# FeoA family protein: antibody Fv variants

Target, FeoA family protein: MFPLTASLPGSRVRILQVLGGRGMQQRLWHMGLRPGTELRVIANAGGGPVLVAANGGARFGLGWGMAQRILVEEVREAAVHE

Starting binder, an antibody Fv with heavy chain H: and light chain L:, each numbered sequentially from its first residue: VH: QVQLQESGPGLVKPSETLSLTCTVSGGSTNWSYYMSGWIRQPPGKGLEWIGSIFGPGITTYNPSLKSRVTISVDTSKNQFSLKMNSMTAADTAVYYCARSRDRRGGSGSRSHGNYFVYWGQGTLVTVSS VL: QSALTQPPSVSGAPGQRVAISCTGSSANIISTLFVHWYQQLPRTAPKLLIYGDNERPSGVPDRFSGSQSGTSASLVITGLQPEDEADYFCQSLDRRLVALVFGTGTKVTVL

Co-folded model of the target and the binder:
């Protein structure tokens, strides 16, 4: 488990927890970004927005401060989906 | 090469607060790309994760311990600390600090989190009157 | 505190194969979660042995391997050697608790 800001481009992650206050949690919830949501990390150059894609292809640019407070886990792909 | 060393008292009285510090030497100074954590092991028993820190104010805790545990970082000293309130005999254990690999340093690997690569030597903390 | 279940001990003769099971639940061992393994020699800190998708840190011989199926994981040691006598712990993330969890530990004895 790690902050979304520490994710690698091309990796898949799942949201575990939002560490921000209720306002931030509600904003992410309305965007469909909640515990259990899977994301593909498209871009993370460090120190700037983290670009992710949700299931179904929707893309989000998440600011660094917000992304630091999104704890994620790395998603292991089964060998059959290589 | 990353090295970790625990420091703090080896003896704590019942009901008092344990305070331990882990000094990190080597590696990157960017704490957000590491999971830095505390793990304990009662004598002859298994490992228990206490909590982890990813930067100032970015912490996660074992829910069974959360009410009495605080983990903090002093980035200027390259140190992170554990405070555990209301110590009892059941808290007698070897306490380890540990750290993951830098998440940026992996190429081609799909698993750079949730595990500890670097460990301190451990410090025995005994809770006794 | 939730823990992953491991047999208390396993044994084998030099050169043999031993396997250590790690049994969890859908909250902590599923096909999309990584299970990691640590070796702990007597009176030493744990050492990372297997991580992620069956990867080994530098210096860990290829006779150590991990696998995972359903809600269980397994560490296999082939060509068992006297220096493999140690305690072994599995570790995962419990998604319900949002907590790192270790297995109960297995002592490997080389006969």

Both the structures and the changes in binding described here come from a computer model that judges predicted interfaces; none of it is measured.

## H:serine 32 to tyrosine

H:Ser32 sits in CDR-H1, where it only grazes target Pro3 and Ala6. The binder is changed by H:serine 32 to tyrosine. What follows for predicted binding is no net effect, and the running best stays the starting binder. H:Tyr32 turns to target Trp64 and packs against it. One aromatic contact is gained, but it probably adds too little to matter here.

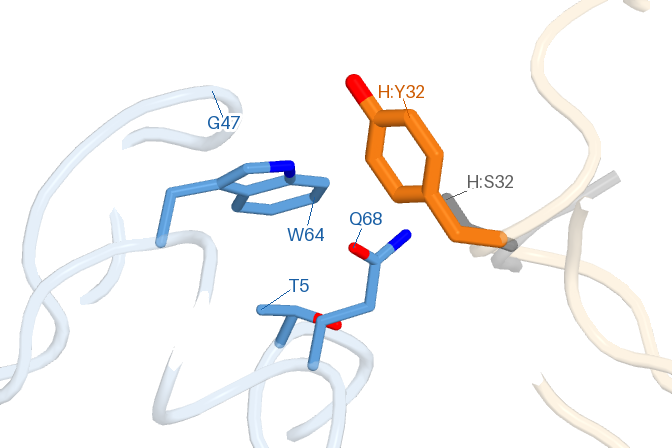
H:serine 32 to tyrosine near target Thr5, Gly47, Trp64 and Gln68, with the old side chain gray, the new one orange and the target blue. Dashes in these pictures mark polar contacts in a single prediction; a bond that most other predictions lack is treated as absent in the text.

## L:leucine 93 to serine

L:Leu93, in CDR-L3, packs against target Met1, Leu16 and Glu73. If the binder is given L:leucine 93 to serine, it will likely bind the target far worse, so the mutation is dropped. L:Ser93 keeps only a faint touch on Met1. Nearby, L:Val98 loses Gln17, and H:Ile58 moves from Arg69 to Pro3. New backbone hydrogen bonds from H:Gly113 to Glu74 and from L:Ser31 to Arg76 do not make up for this. The likely reason is that a small polar side chain leaves the nonpolar surface of Met1 and Leu16 poorly covered.

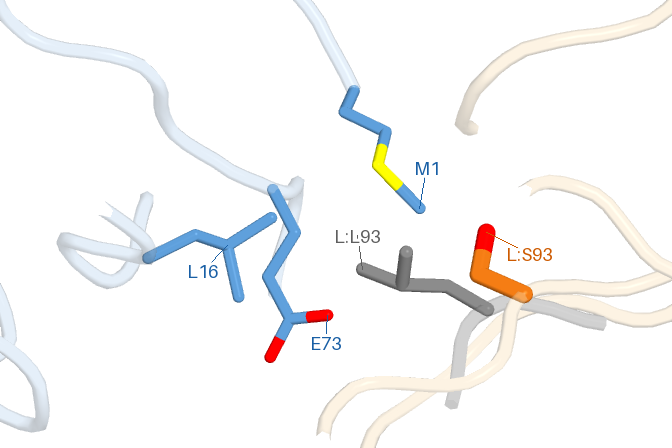
L:leucine 93 to serine beside target Met1, Leu16 and Glu73.

## H:aspartate 102 to serine

H:Asp102 lies in CDR-H3 and has no steady contact with the target. Predicted binding is what is examined for the H:aspartate 102 to serine variant, and the result is a gain over the running best. The mutation is carried forward. H:Ser102 does not touch the target either. Elsewhere, H:Arg104 now hydrogen-bonds to the backbone of target Asn44, and the backbone of L:Ser31 hydrogen-bonds to Arg76. The contacts give no direct explanation; removing a negative charge close to H:Arg103 and H:Arg104 may leave those arginines freer to meet the target.

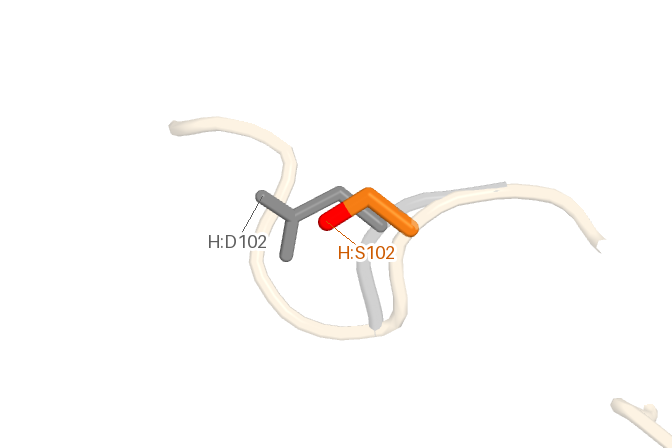
H:aspartate 102 to serine, with no target residue close enough to be drawn.

## H:threonine 60 to leucine

H:Thr60, in CDR-H2, packs against target Met1 and Leu71. The thing to know about H:threonine 60 to leucine is that it is predicted to weaken the interaction with the target, and the running best is unchanged. H:Leu60 still packs against the same two residues, while H:Ile58 shifts from Arg69 to Gln68. These contacts do not account for the loss. Perhaps the bulkier side chain fits less comfortably here.

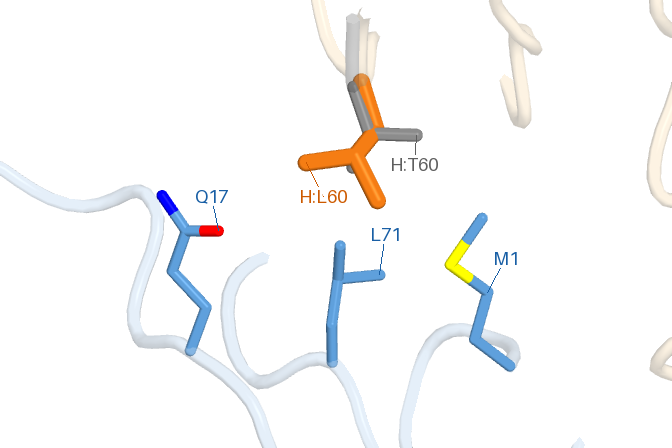
H:threonine 60 to leucine near target Met1, Gln17 and Leu71.

## H:serine 109 to glycine

H:Ser109 is in CDR-H3, at the edge of the interface, with a slight touch on target Leu8. Here H:serine 109 to glycine is examined. Predicted binding to the target is unaffected by it, and the mutation is not kept. H:Gly109 brushes Leu8 just as lightly. H:Ile58 gains packing on Gln68, and a backbone-to-backbone hydrogen bond between L:Thr32 and Arg76 disappears. A side chain that did so little at the interface probably has little to lose.

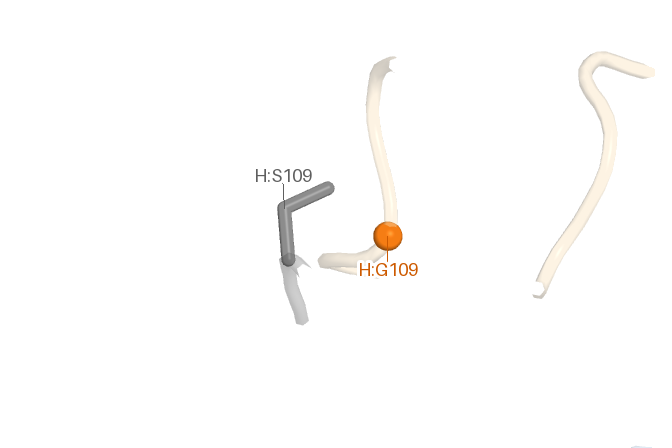
H:serine 109 to glycine, with no target residue close enough to be drawn.

## H:tyrosine 33 to lysine

H:Tyr33, in CDR-H1, packs against target Ala6. The binder is changed by H:tyrosine 33 to lysine. What follows for predicted binding is impairment, and the tyrosine stays. H:Lys33 has no steady contact with the target. H:Arg103 also loses its packing on Phe2 and its salt bridge with Glu74, and H:Arg104 loses its hydrogen bond to the Asn44 backbone. A charged side chain is probably a poor substitute for an aromatic ring against small, nonpolar Ala6.

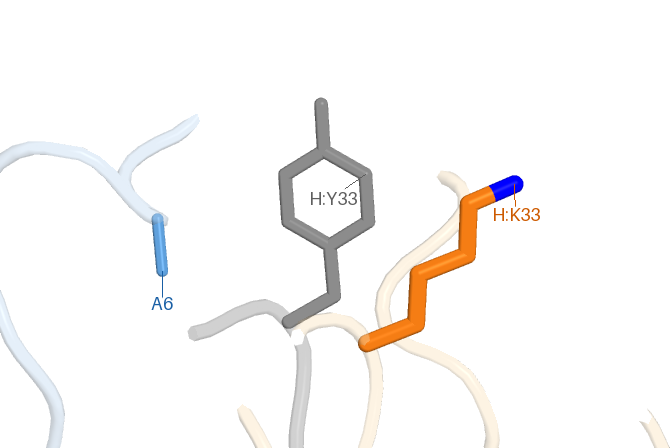
H:tyrosine 33 to lysine at target Ala6.

## H:serine 32 to glycine, L:leucine 93 to isoleucine, L:valine 98 to alanine

Three mutations come together. H:Ser32 grazes target Pro3 and Ala6, L:Leu93 packs against Leu16 and Glu73 in the running best, and L:Val98, also in CDR-L3, packs against Gln17. If the binder is given all three, it will likely bind the target better, and all three are carried forward.

H:Gly32 touches the same residues as lightly as before. L:Ile93 packs on Met1 and Leu16, and L:Ala98 on Leu16 and Gln17. H:Thr60 gains a hydrogen bond to Gln17, L:Thr32 gains one to Arg14, and H:Arg104 packs on Ala6. H:Trp49 lets go of Met1, and L:Leu33 loses a backbone hydrogen bond to Arg76. Both CDR-L3 positions stay nonpolar against Leu16, which may help, but the gain cannot be assigned to any one mutation.

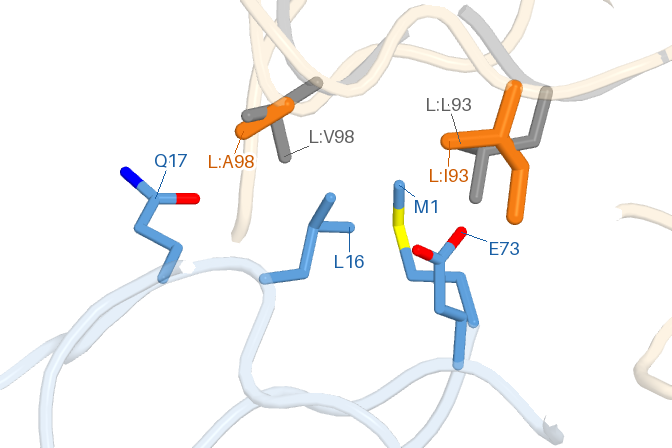
L:leucine 93 to isoleucine and L:valine 98 to alanine near target Met1, Leu16, Gln17 and Glu73.

## H:arginine 104 to methionine

H:Arg104, in CDR-H3, packs on target Ala6 and Asn44 and hydrogen-bonds to both the backbone and the side chain of Asn44. Predicted binding is what is examined for the H:arginine 104 to methionine variant, and the result is a loss relative to the running best. The arginine stays. H:Met104 packs on Leu8 instead, and H:Trp49 regains Met1. Methionine's side chain cannot replace arginine's hydrogen bonds to Asn44, which is a likely part of the cost.

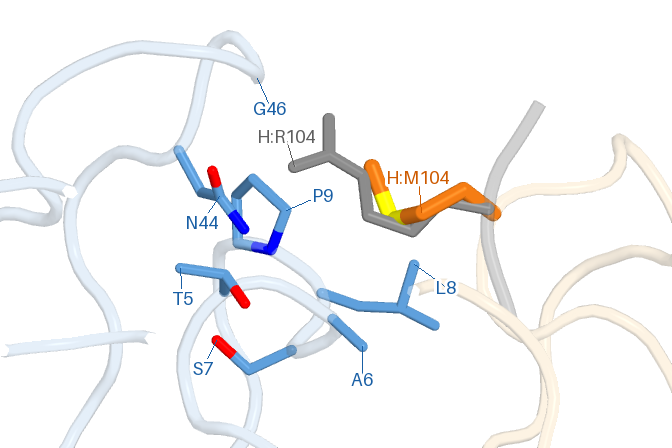
H:arginine 104 to methionine among target Thr5, Ala6, Ser7, Leu8, Pro9, Asn44 and Gly46.

## L:isoleucine 93 to aspartate

L:Ile93 packs against target Met1 and Leu16. The thing to know about L:isoleucine 93 to aspartate is that it is predicted to weaken the interaction with the target severely, and it is not kept. L:Asp93 hydrogen-bonds to the Met1 backbone, and L:Arg95 forms a salt bridge with Glu73. Against that, H:Phe54 loses Met1, H:Thr60 loses its bond to Gln17, and H:Arg104 loses Ala6. A negative charge is probably ill suited to a nonpolar patch that has an acidic residue, Glu73, beside it.

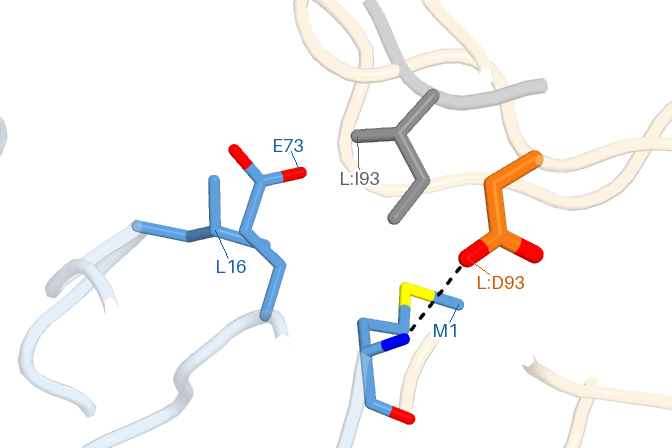
L:isoleucine 93 to aspartate beside target Met1, Leu16 and Glu73.

## H:arginine 110 to glycine, L:isoleucine 30 to leucine, L:alanine 98 to valine

H:Arg110, in CDR-H3, lightly touches target Leu8; L:Ile30, in CDR-L1, lightly touches Arg14; L:Ala98 packs on Leu16 and Gln17. Here the three mutations are examined as a set. Predicted binding to the target is unaffected by them, and none is kept. H:Gly110 skims Leu8 and Glu74, L:Leu30 skims Arg76, and L:Val98 packs exactly where the alanine did. Contacts to Arg76 from L:Leu33 and L:Gln68 are gained, while H:Thr60 loses Gln17 and H:Arg104 loses Ala6. These changes may offset one another, though the set does not show what each mutation does alone.

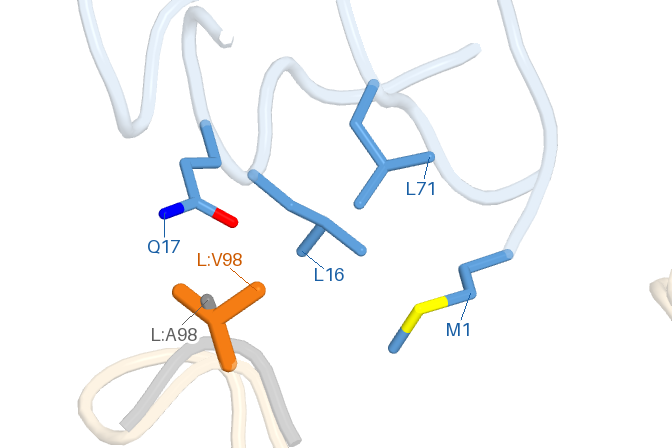
L:alanine 98 to valine near target Met1, Leu16, Gln17 and Leu71.

## L:serine 31 to aspartate

L:Ser31, in CDR-L1, meets target Arg76 through a backbone hydrogen bond. The binder is changed by L:serine 31 to aspartate. What follows for predicted binding is no net effect, and the serine stays. L:Asp31 makes the same backbone bond, and H:Arg104 loses its packing on Ala6. Because the contact comes from the backbone, the identity of the side chain probably matters little.

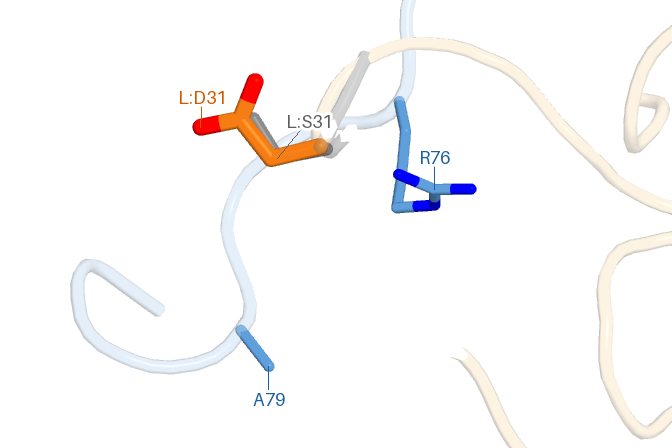
L:serine 31 to aspartate near target Arg76 and Ala79.

## H:phenylalanine 54 to isoleucine

H:Phe54, in CDR-H2, packs against four target residues: Met1, Phe2, Pro3 and Leu71. If the binder is given H:phenylalanine 54 to isoleucine, it will likely bind the target far worse, and the phenylalanine stays. The model cannot place this variant on the target with confidence, so no new contacts can be described. Isoleucine is nonpolar too, which suggests that the size or aromatic character of phenylalanine is what counts.

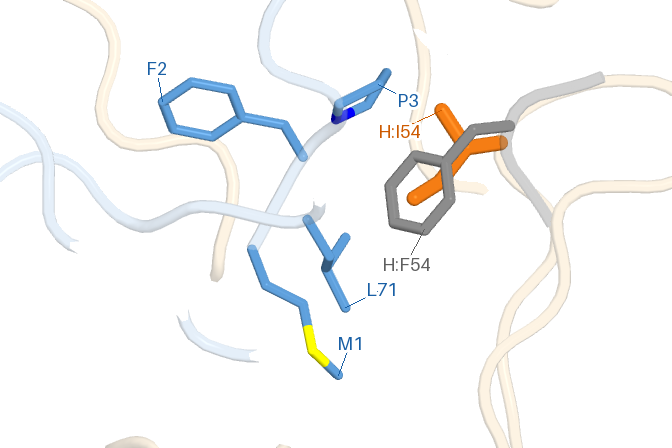
H:phenylalanine 54 to isoleucine at target Met1, Phe2, Pro3 and Leu71.

## L:leucine 33 to phenylalanine

L:Leu33, in CDR-L1, packs against target Glu73. Predicted binding is what is examined for the L:leucine 33 to phenylalanine variant, and the result is a gain over the running best. The mutation is carried forward. L:Phe33 packs on Arg14, Leu16, Glu73 and Val75, and its backbone hydrogen-bonds to Arg76. L:Ile30 adds another backbone bond to Arg76, L:Gln68 packs on Arg76, and L:Thr32 packs on Arg14. In exchange, H:Arg104 loses its packing on Ala6 and Asn44, and H:His112 loses a backbone bond to Glu74. The larger aromatic side chain probably covers more of the target.

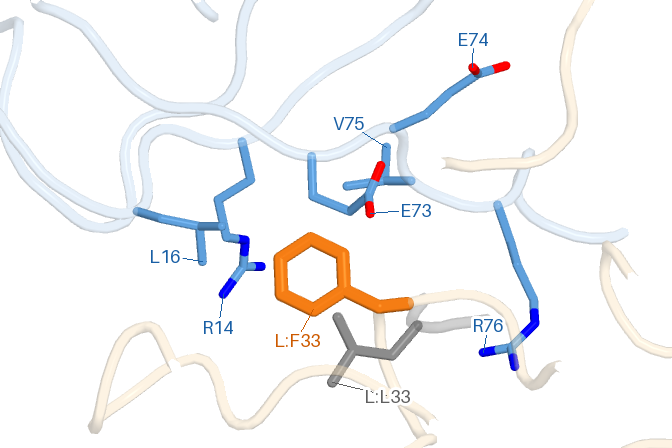
L:leucine 33 to phenylalanine among target Arg14, Leu16, Glu73, Glu74, Val75 and Arg76.

## H:glycine 113 to alanine

H:Gly113, in CDR-H3, lightly touches target Glu73 and Glu74. The thing to know about H:glycine 113 to alanine is that it is predicted to weaken the interaction with the target, and the glycine stays. H:Ala113 packs on Phe2, but its neighbors rearrange: H:Asn114 swaps its hydrogen bond to the Met1 backbone for one to Glu73, H:Ser111 loses Glu74, and L:Thr32 loses Arg14. Even one added methyl group may be enough to disturb the loop here.

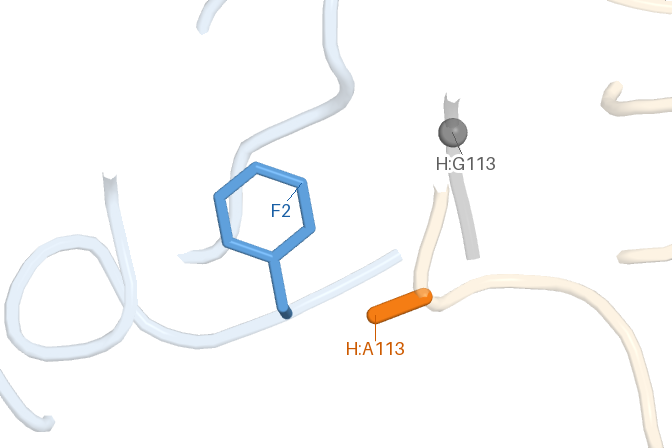
H:glycine 113 to alanine near target Phe2, with the old binder laid onto the new pose.

## L:threonine 32 to isoleucine

L:Thr32, in CDR-L1, packs on target Arg14 and Val75 and shares a backbone-to-backbone hydrogen bond with Arg76. Here L:threonine 32 to isoleucine is examined. Predicted binding to the target is unaffected by it, and the threonine stays. L:Ile32 keeps every one of these contacts, which fits the unchanged prediction.

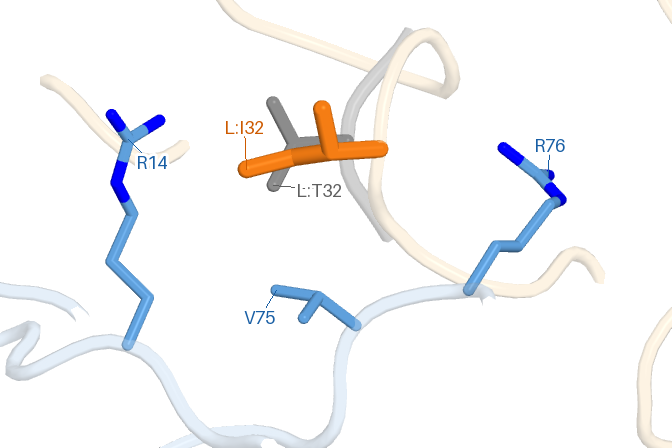
L:threonine 32 to isoleucine at target Arg14, Val75 and Arg76.

## The final binder

The best design overall is the L:leucine 33 to phenylalanine variant, which also carries H:serine 32 to glycine, H:aspartate 102 to serine, L:leucine 93 to isoleucine and L:valine 98 to alanine. It is predicted to bind far better than the starting binder.

Final binder: VH: QVQLQESGPGLVKPSETLSLTCTVSGGSTNWGYYMSGWIRQPPGKGLEWIGSIFGPGITTYNPSLKSRVTISVDTSKNQFSLKMNSMTAADTAVYYCARSRSRRGGSGSRSHGNYFVYWGQGTLVTVSS VL: QSALTQPPSVSGAPGQRVAISCTGSSANIISTFFVHWYQQLPRTAPKLLIYGDNERPSGVPDRFSGSQSGTSASLVITGLQPEDEADYFCQSIDRRLAALVFGTGTKVTVL

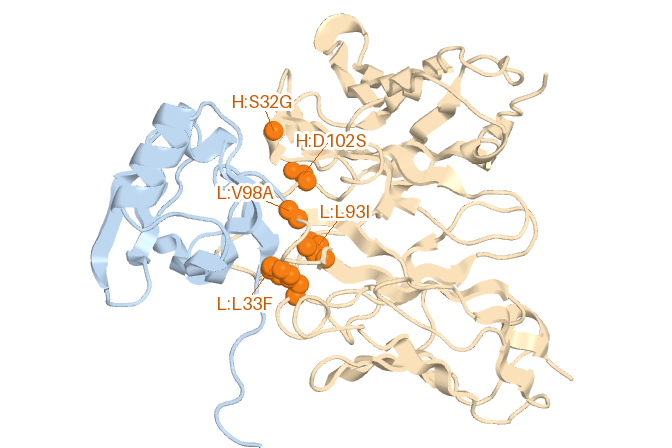
The whole final complex, target pale blue and binder pale orange, with the side chains that differ from the start as orange spheres.

## What this target wants from a binder

The predictions favor nonpolar side chains over the target's Met1, Phe2, Pro3, Leu16 and Leu71. At H:54 that means phenylalanine, since even isoleucine is predicted to be far worse. At L:93, leucine and isoleucine both serve, while serine and aspartate cost a great deal. L:98 accepts alanine or valine, although both swaps were tried only alongside other mutations.

Aromatic side chains are also favored at H:33, against Ala6, and at L:33, across Arg14, Leu16, Glu73 and Val75. Lysine at H:33 is a poor choice.

Charged and polar partners belong at the rim. In the final model, L:Asp53 forms a salt bridge with Arg76, L:Gln68 and several CDR-L1 backbone groups hydrogen-bond to it, and H:Arg103 pairs with Glu74. These pairings look sensible, but no mutation tests those side chains directly. L:Arg95 sits near the like-charged Arg14, a possible weak spot that also remains untested.

In CDR-H3, serine is favored over aspartate at H:102 and glycine over alanine at H:113, though neither preference is fully explained by contacts. Arginine beats methionine at H:104, yet its contacts with Ala6 and Asn44 are absent from the final model, so its role is uncertain. Threonine is preferred to leucine at H:60.

H:32, H:109, L:31 and L:32 tolerate the single changes tried, so they offer room for adjustment. The main things to avoid are polar or charged side chains at L:93, loss of the aromatic ring at H:54, and added bulk at H:60 or H:113.